# Antibody Fv design against sensor histidine kinase RcsC

Target, the bacterial sensor histidine kinase RcsC: MRLRVVVVDDDELIRSLTSSALESRGYEVIACSEPLFCPVYLDRKCPCPQNQLCCDVIITDINMPNMTGLEFIENQRKNGCKVPYMAIMSGSWTDAELEQAKSLGCHVFRKPLSIDVFDEWLDECEKSIDPNRKLSDFPYKNQQD

Starting Fv, with heavy (HC) and light (LC) chains each numbered sequentially: VH: EVQLVESGGGLVQPGGSLRLSCAASGFTFDDASLHWVRQAPGKGLEWVGLILPDLGIKIYDPKFQDRATISADNSKNTAYLQMNSLRAEDTAVYYCARIEHGAFAYWGQGTLVTVSS VL: DIQMTQSPSSLSASVGDRVTITCRASRDVGNYLNWYQQKPGKAPKVLIYYTSTLEEGVPSRFSGSGSGTDYTLTISSLQPEDFATYYCLQLMKAPLTFGQGTKVEIK

The predicted pose of the binder on its target:
Amino acid sequence: MRLRVVVVDDDELIRSLTSSALESRGYEVIACSEPLFCPVYLDRKCPCPQNQLCCDVIITDINMPNMTGLEFIENQRKNGCKVPYMAIMSGSWTDAELEQAKSLGCHVFRKPLSIDVFDEWLDECEKSIDPNRKLSDFPYKNQQD
Amino acid sequence: EVQLVESGGGLVQPGGSLRLSCAASGFTFDDASLHWVRQAPGKGLEWVGLILPDLGIKIYDPKFQDRATISADNSKNTAYLQMNSLRAEDTAVYYCARIEHGAFAYWGQGTLVTVSS
Amino acid sequence: DIQMTQSPSSLSASVGDRVTITCRASRDVGNYLNWYQQKPGKAPKVLIYYTSTLEEGVPSRFSGSGSGTDYTLTISSLQPEDFATYYCLQLMKAPLTFGQGTKVEIK
Repeated sequence: MRLRVVVVDDDELIRSLTSSALESRGYEVIACSEPLFCPVYLDRKCPCPQNQLCCDVIITDINMPNMTGLEFIENQRKNGCKVPYMAIMSGSWTDAELEQAKSLGCHVFRKPLSIDVFDEWLDECEKSIDPNRKLSDFPYKNQQD
Repeated sequence: EVQLVESGGGLVQPGGSLRLSCAASGFTFDDASLHWVRQAPGKGLEWVGLILPDLGIKIYDPKFQDRATISADNSKNTAYLQMNSLRAEDTAVYYCARIEHGAFAYWGQGTLVTVSS
Repeated sequence: DIQMTQSPSSLSASVGDRVTITCRASRDVGNYLNWYQQKPGKAPKVLIYYTSTLEEGVPSRFSGSGSGTDYTLTISSLQPEDFATYYCLQLMKAPLTFGQGTKVEIK
């Protein structure tokens, strides 16, 4: 099943490695260096129609210079984002960060990322996602209500 | 209609300070991304920084970070650029701009700052 | 910081000419690349965003292409209203950076 995944990480090497792993599964990857310039957040409004998702999965690093991955996901949820799966990656997790990720309904990964753990979670996402769902043309076109 | 109107430009001496205003209307100010871009006479465009008024997040080009402060007053739908320790090379038209659809779709007309003794 | 280098700095062309302007980034900008047109005394106007998507209302004679570090704006048949200065902008990473501009003048 071909998923569309947004990857946000300010570390160019990690962003590239994560993207390559997702592409090897046949996925469409939209890679971003930080939330403010990520297509799903850049306009500050969800650009996609309610009946057409921008993507299936968002995977973000937690530590980024201007907005953390937790802040990014919190804003996506507040703005009514309908993306079914969101995950946050960190080299270390505090109890407070884990509690916040849980309250946001996020999956958590510990860096360095185990390929087996990563693939297992993606397999679960594929099982739950409707293969006939509609995805918008974003970011290649802007969608309007 | 989206409008951005800059003001507060003028003549200042080297070493002086100036505060520019960007009055915004026609959109929800609090959840926008507002940017300052400048252009010296006969020269290219140069990004100064941005503010997210709802979150208070500010990002600057490092070359201005020591002497520029971007702020917002959400009750007035107005963003500000404070520049200190002005030099002759800071002479420029200063624009306020807003991103929509992944681009600077809206610009003010600009306000001229002239730094000269 | 990501440096953007435009070529040429200026060019002279006639109405009807095909014009090509290039923009090179010092590192991969992931197609987060816009093109702007600016006429004297006016604020810039966006033509193209995300490398190749035309802004609403922009004539189809404008097109953008590229990937990675190398990007191109093409005007297929130059019109009198197209004599202006053109800028690329990367939005991959802060600080946002413009190319130095390309002035298109009447021959």

All structures and outcomes here were computed, and none was confirmed by experiment.

Step 1. HC R98K/LC K93H underperformed the starting design in silico. Neither arginine nor lysine at HC position 98 kept a steady contact with the target. LC Lys93, in CDR-L3, had only brushed target Ser33 and Glu34, whereas histidine hydrogen-bonded to Ser33. Elsewhere, LC Thr53 came to rest against target Lys141. These added contacts did not explain the decline, and neither replacement was tested alone. The starting design remained the running best.

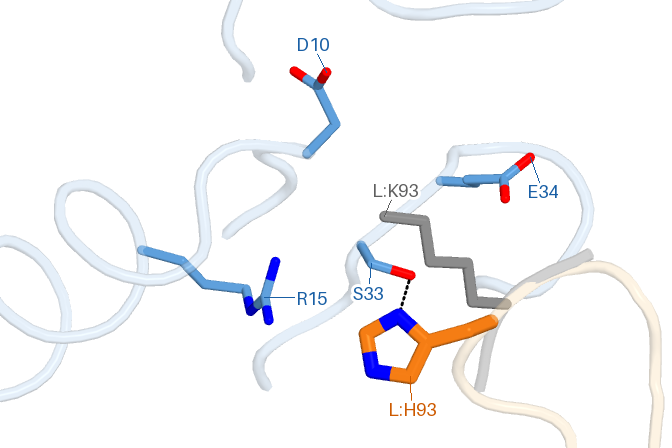
LC K93H near target Arg15, Ser33 and Glu34, with the old side chain in gray, the new one in orange and target residues in blue. Throughout, dashed lines are the polar contacts of just the one model drawn; only those that persist from model to model count as bonds in the text.

Step 2. With LC Y50S/L96H, the modelled interaction got much weaker. LC Tyr50 in CDR-L2 had lain against target Pro139 and Tyr140, and LC Leu96 in CDR-L3 against target Phe37. The variant could not be placed reliably on the target, so its contacts were unknown. Serine removed a broad aromatic surface and histidine made a hydrophobic contact more polar; either or both may have been responsible. The pair was dropped.

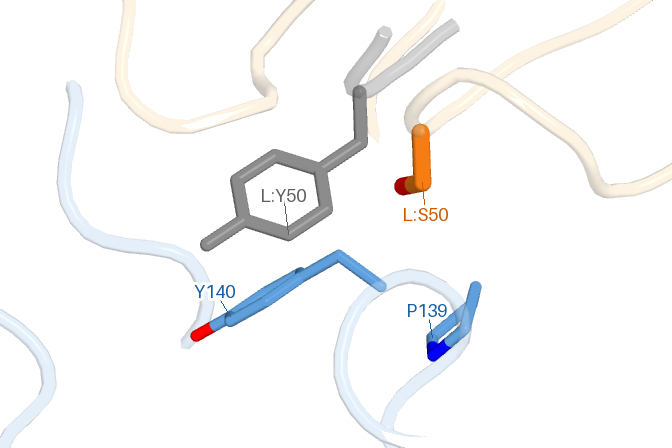
LC Y50S beside target Pro139 and Tyr140.

Step 3. HC G102L left predicted binding about the same. The glycine, in CDR-H3, had made only glancing contact with target Leu42 and Asp43, while leucine settled against target Pro39 and Leu42. There was apparently room for a larger hydrophobic side chain here, but filling it brought no clear advantage, and glycine stayed.

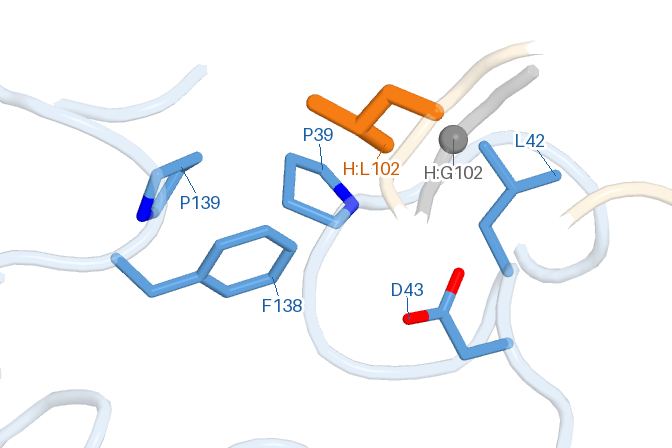
HC G102L with target Pro39, Leu42 and Asp43.

Step 4. HC I59R/I99A was predicted to weaken binding greatly. HC Ile59 in CDR-H2 had rested on target Asn66, and HC Ile99 in CDR-H3 on target Leu42. No trustworthy arrangement of the new complex emerged. One branched hydrophobic side chain had become long and charged, and the other had shrunk to a methyl group, so disrupted packing was a plausible cause, although the effect could not be assigned to either site. Both isoleucines were retained.

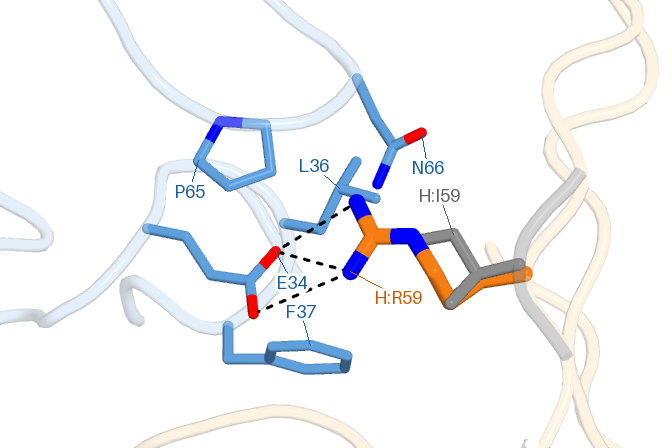
HC I59R among target Glu34, Leu36, Phe37 and Asn66.

Step 5. HC D31E performed on a par with the running best in silico. The aspartate in CDR-H1 had just grazed target Arg44, and glutamate, one methylene longer, formed a salt bridge with target Lys45. Salt bridges near solvent often gain little over the hydration they replace, which may be why this one made no difference. The replacement was not kept.

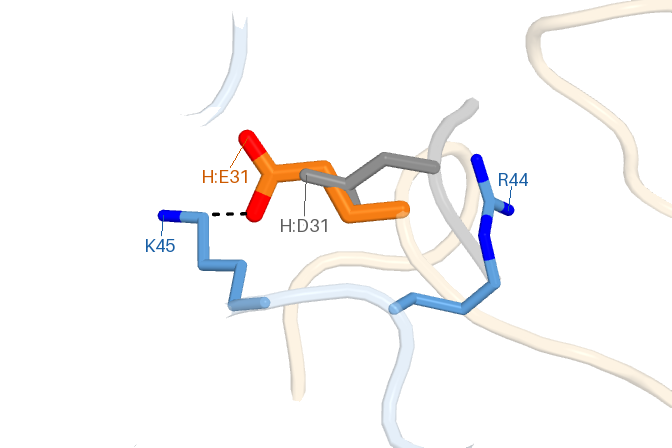
HC D31E beside target Arg44 and Lys45.

Step 6. HC E100K strengthened the modelled interaction. The glutamate in CDR-H3 had sat at the edge of contact with target Asp43, and lysine lay similarly close to both Asp43 and Asp145 of the target. Elsewhere, HC Asp31 gained a salt bridge with target Lys45. Since direct contact at the replaced position stayed light, the likely benefit was electrostatic: a negative charge near an acidic part of the target had become a positive one. This design became the running best.

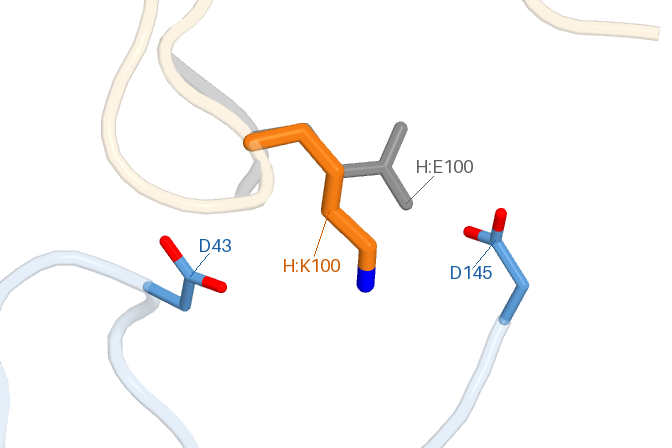
HC E100K with target Asp43 and Asp145.

Step 7. HC I57R/LC T53S outperformed the running best in silico. HC Ile57 in CDR-H2 had only skimmed target Leu36, Asn66 and Met67. Arginine, with its long reach and charged tip, hydrogen-bonded to the backbone of target Asn66 and formed a salt bridge with target Glu71 on a helix. In CDR-L2, LC Thr53 had hydrogen-bonded to the backbone of target Tyr140, a residue that serine scarcely reached in this model. LC Met92 also lost its backbone hydrogen bond to target Ser33. The contacts suggested arginine as the source of the gain, but no variant isolated it. Both replacements were carried forward.

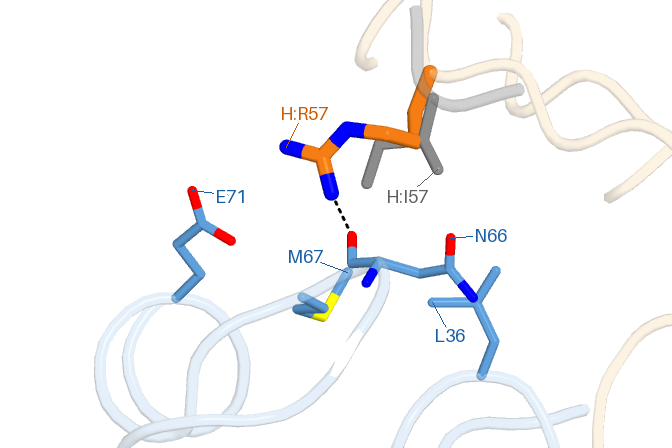
HC I57R among target Leu36, Asn66, Met67 and Glu71.

Step 8. After HC D30S, the modelled interaction was essentially unchanged. The aspartate in CDR-H1 had been in marginal contact with target Arg44, and serine had no lasting partner. LC Tyr49, in the framework, gained packing against target Asn142. The charge at HC position 30 therefore seemed to matter little, despite the basic residue nearby. The running best stayed as it was.

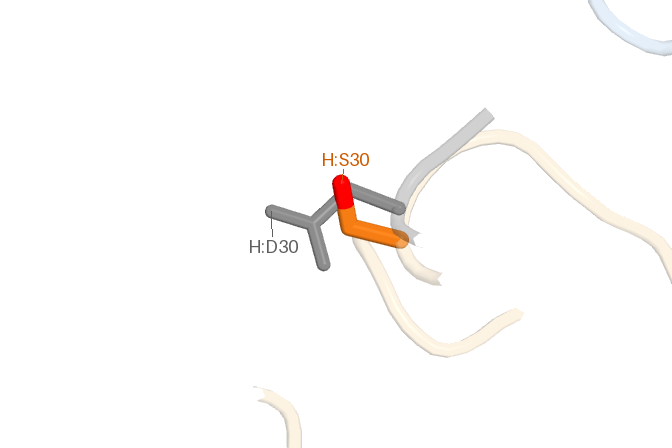
HC D30S, with no target residue close enough to be drawn.

Step 9. HC I59G underperformed the running best by a wide margin in silico. The isoleucine had by now been nestled against target Leu36 and Asn66, and glycine kept only a faint contact with Asn66. Other contacts rearranged too. HC Ala32 lost its backbone hydrogen bond to target Arg44, HC Leu52 its packing on that arginine, and HC Leu50 its packing on target Phe37. New contacts from HC Asp31, His35 and Arg98 to target Arg44, Phe37 and Asp43, respectively, did not compensate. The isoleucine probably helped seat CDR-H2 as well as supplying its own contact surface, and it was retained.

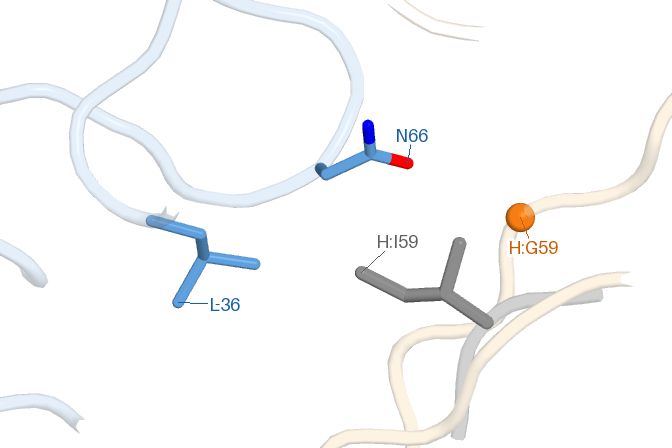
HC I59G beside target Leu36 and Asn66.

Step 10. HC H101N had no appreciable effect on predicted binding. At this CDR-H3 position, both residues hydrogen-bonded through their backbone to target Asp43 and lay against target Asn142. Only histidine also bonded to the backbone of target Gln143. That bond thus appeared dispensable, with a smaller polar side chain able to maintain the other contacts. The replacement was not adopted.

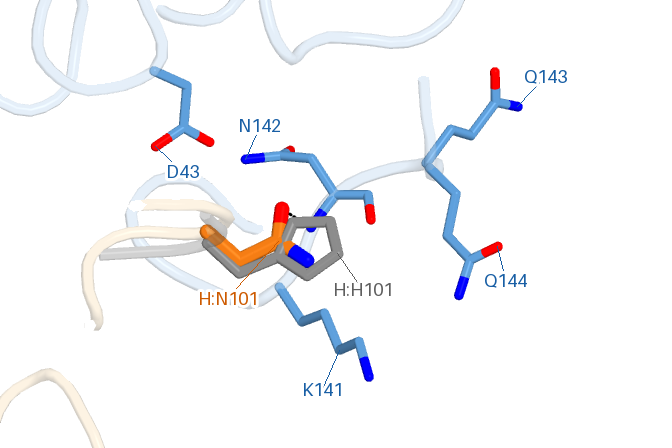
HC H101N near target Asp43, Asn142 and Gln143.

Step 11. LC M92H roughly matched the running best in silico. The methionine in CDR-L3 had leaned on target Ser33. Histidine did the same and restored the hydrogen bond from its own backbone to that serine, which had disappeared in step 7. Recovering the bond brought no evident benefit, suggesting that it was a minor part of the interface. Methionine stayed.

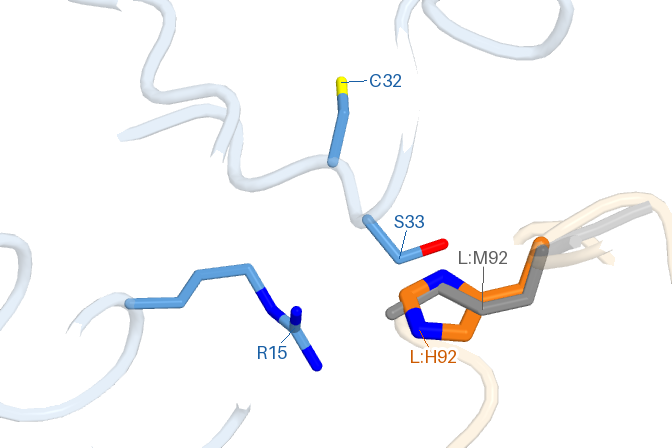
LC M92H with target Arg15, Cys32 and Ser33.

Step 12. LC L91W was predicted to weaken binding. The leucine in CDR-L3 had lightly touched target Phe37, whereas tryptophan pressed against both Phe37 and Leu42. LC Met92 regained its backbone hydrogen bond to target Ser33, but HC Ala32 lost its own to target Arg44. Although tryptophan suited the hydrophobic character of this patch, its bulk may have disturbed the fit of the neighbouring heavy chain. The variant was set aside.

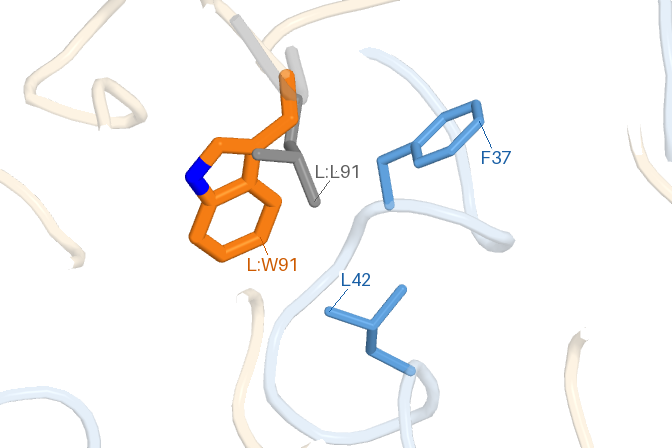
LC L91W beside target Phe37 and Leu42.

Step 13. With HC I99Y, the modelled interaction held about level. This CDR-H3 position exchanged the packing of isoleucine on target Leu42 for that of tyrosine on target Phe37. HC His35 took over from HC Leu50 against Phe37, and HC His101 gained packing on target Gln143. Meanwhile, the salt bridge from HC Asp31 to target Lys45 and the backbone hydrogen bond from HC Ala32 to target Arg44 were lost. Gains and losses seemed to cancel, and isoleucine was kept.

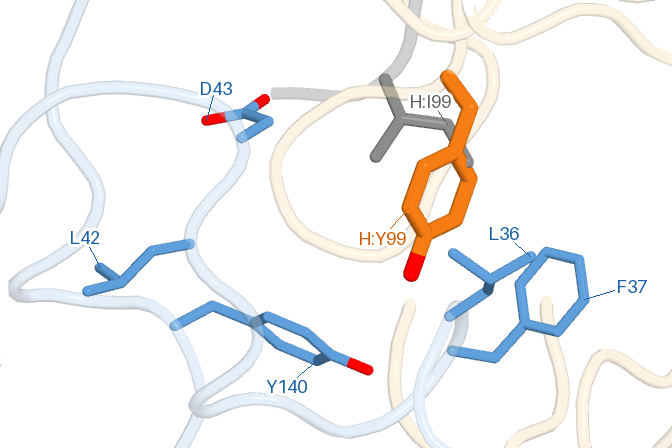
HC I99Y among target Leu36, Phe37, Leu42 and Asp43.

Step 14. HC I59N made the modelled interaction weaker. Where isoleucine had contacted target Leu36 and Asn66, asparagine engaged only Asn66, through packing and a hydrogen bond. The antibody shifted on the target, bringing HC Leu55 against target Met67 and Glu71 and HC Arg57 against Asn66. At the same time, HC Leu50 came away from target Phe37 and HC Ile99 from target Leu42, and HC His101 lost its backbone bond to target Asp43. Together with step 9, this suggested that the position needed a hydrophobic side chain reaching target Leu36, for which a new hydrogen bond was no substitute. Isoleucine again stayed.

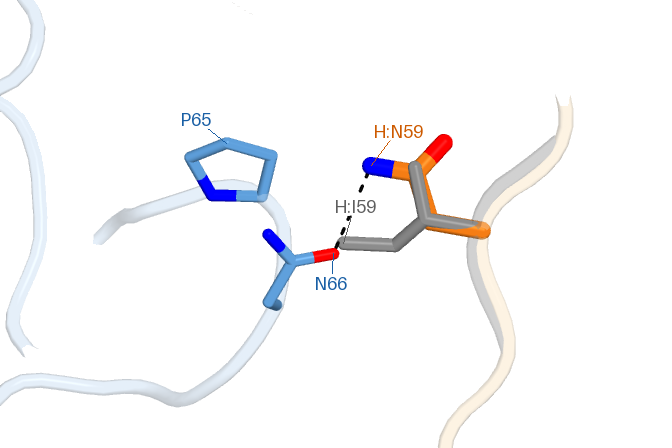
HC I59N near target Pro65 and Asn66, with the old binder laid onto the new pose.

Step 15. LC Y50F neither outperformed nor underperformed the running best in silico. Phenylalanine lay against target Pro139 and Tyr140 as tyrosine had, and LC Tyr49 gained packing on target Asn142. The two side chains differ only by a hydroxyl group, so the ring appeared to be the useful part in this design. That was consistent with step 2, although the ring had been removed there alongside another replacement. Tyrosine was retained.

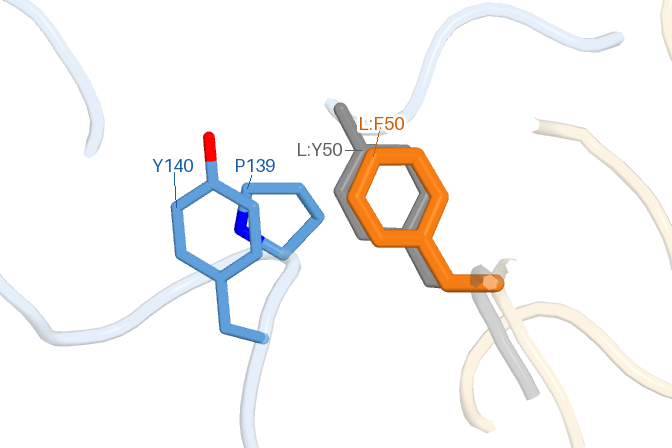
LC Y50F beside target Pro139 and Tyr140.

Step 16. LC G30L was predicted to strengthen binding. The glycine in CDR-L1 had made no steady contact, while leucine reached target Arg15 on a helix and target Ala31 and Cys32 on a strand. In addition, LC Tyr50 gained a hydrogen bond to target Tyr140, and LC Leu91 closed onto target Phe37. Leucine probably extended the interface over unused surface, where two small nonpolar residues and the aliphatic stem of an arginine could accommodate a hydrophobic partner. The replacement was kept.

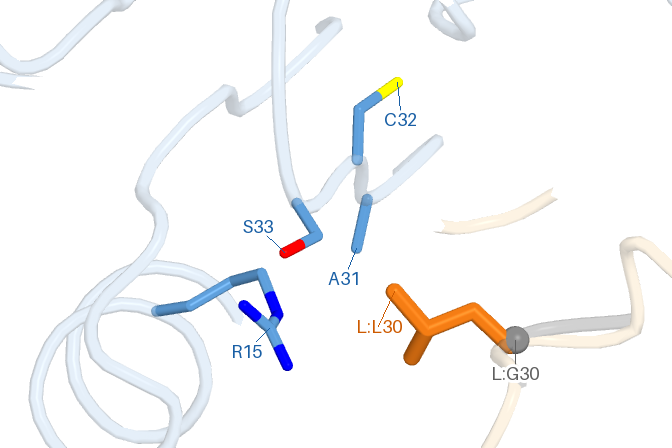
LC G30L with target Arg15, Ala31 and Cys32.

The best design overall came from step 16 and carried HC I57R/E100K and LC G30L/T53S. It far outperformed the starting design in silico, and its interface was predicted with confidence. In that model, HC Lys100 formed a salt bridge with target Asp145, and LC Ser53 made the hydrogen bond to the target Tyr140 backbone that threonine had originally made.

Final sequences: VH: EVQLVESGGGLVQPGGSLRLSCAASGFTFDDASLHWVRQAPGKGLEWVGLILPDLGRKIYDPKFQDRATISADNSKNTAYLQMNSLRAEDTAVYYCARIKHGAFAYWGQGTLVTVSS VL: DIQMTQSPSSLSASVGDRVTITCRASRDVLNYLNWYQQKPGKAPKVLIYYTSSLEEGVPSRFSGSGSGTDYTLTISSLQPEDFATYYCLQLMKAPLTFGQGTKVEIK

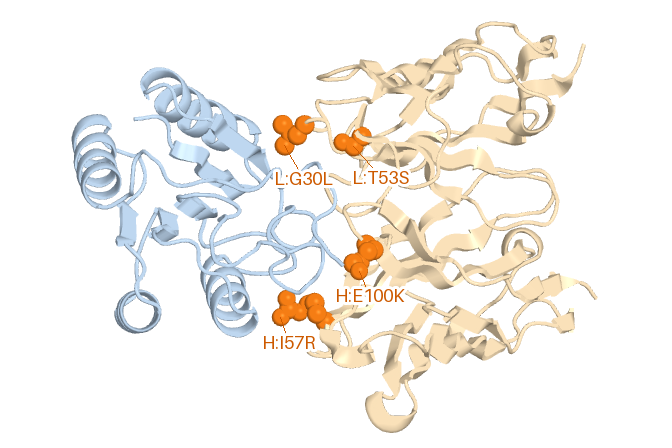
The whole final complex, with the target in pale blue, the binder in pale orange and the side chains that differ from the start as orange spheres.

The predictions favored a binder that covered target Leu36, Phe37 and Leu42 with medium-sized hydrophobic side chains: HC Leu50, Leu52, Ile59 and Ile99, and LC Leu91 and Leu96. The evidence was clearest for HC Ile59, where both glycine and asparagine weakened the modelled interaction. HC position 99 also accepted tyrosine. On the light chain, the predictions favored leucine at position 30 against target Arg15, Ala31 and Cys32, and either tyrosine or phenylalanine served at position 50 against target Tyr140.

Around this core, they favored complementary charge. HC Lys100 faced target Asp43 and Asp145, and HC Arg57 paired with target Glu71, though that arginine was introduced only together with LC Ser53. HC Asp54 and Asp31 met target Arg44 and Lys45, respectively, with glutamate doing equally well at HC position 31.

The predictions disfavored glycine or a small polar residue at HC position 59, an acidic residue at HC position 100 and tryptophan at LC position 91, as well as the paired replacements LC Y50S/L96H and HC I59R/I99A. Extra contacts alone were a poor guide, since several variants added packing or a hydrogen bond without any predicted gain.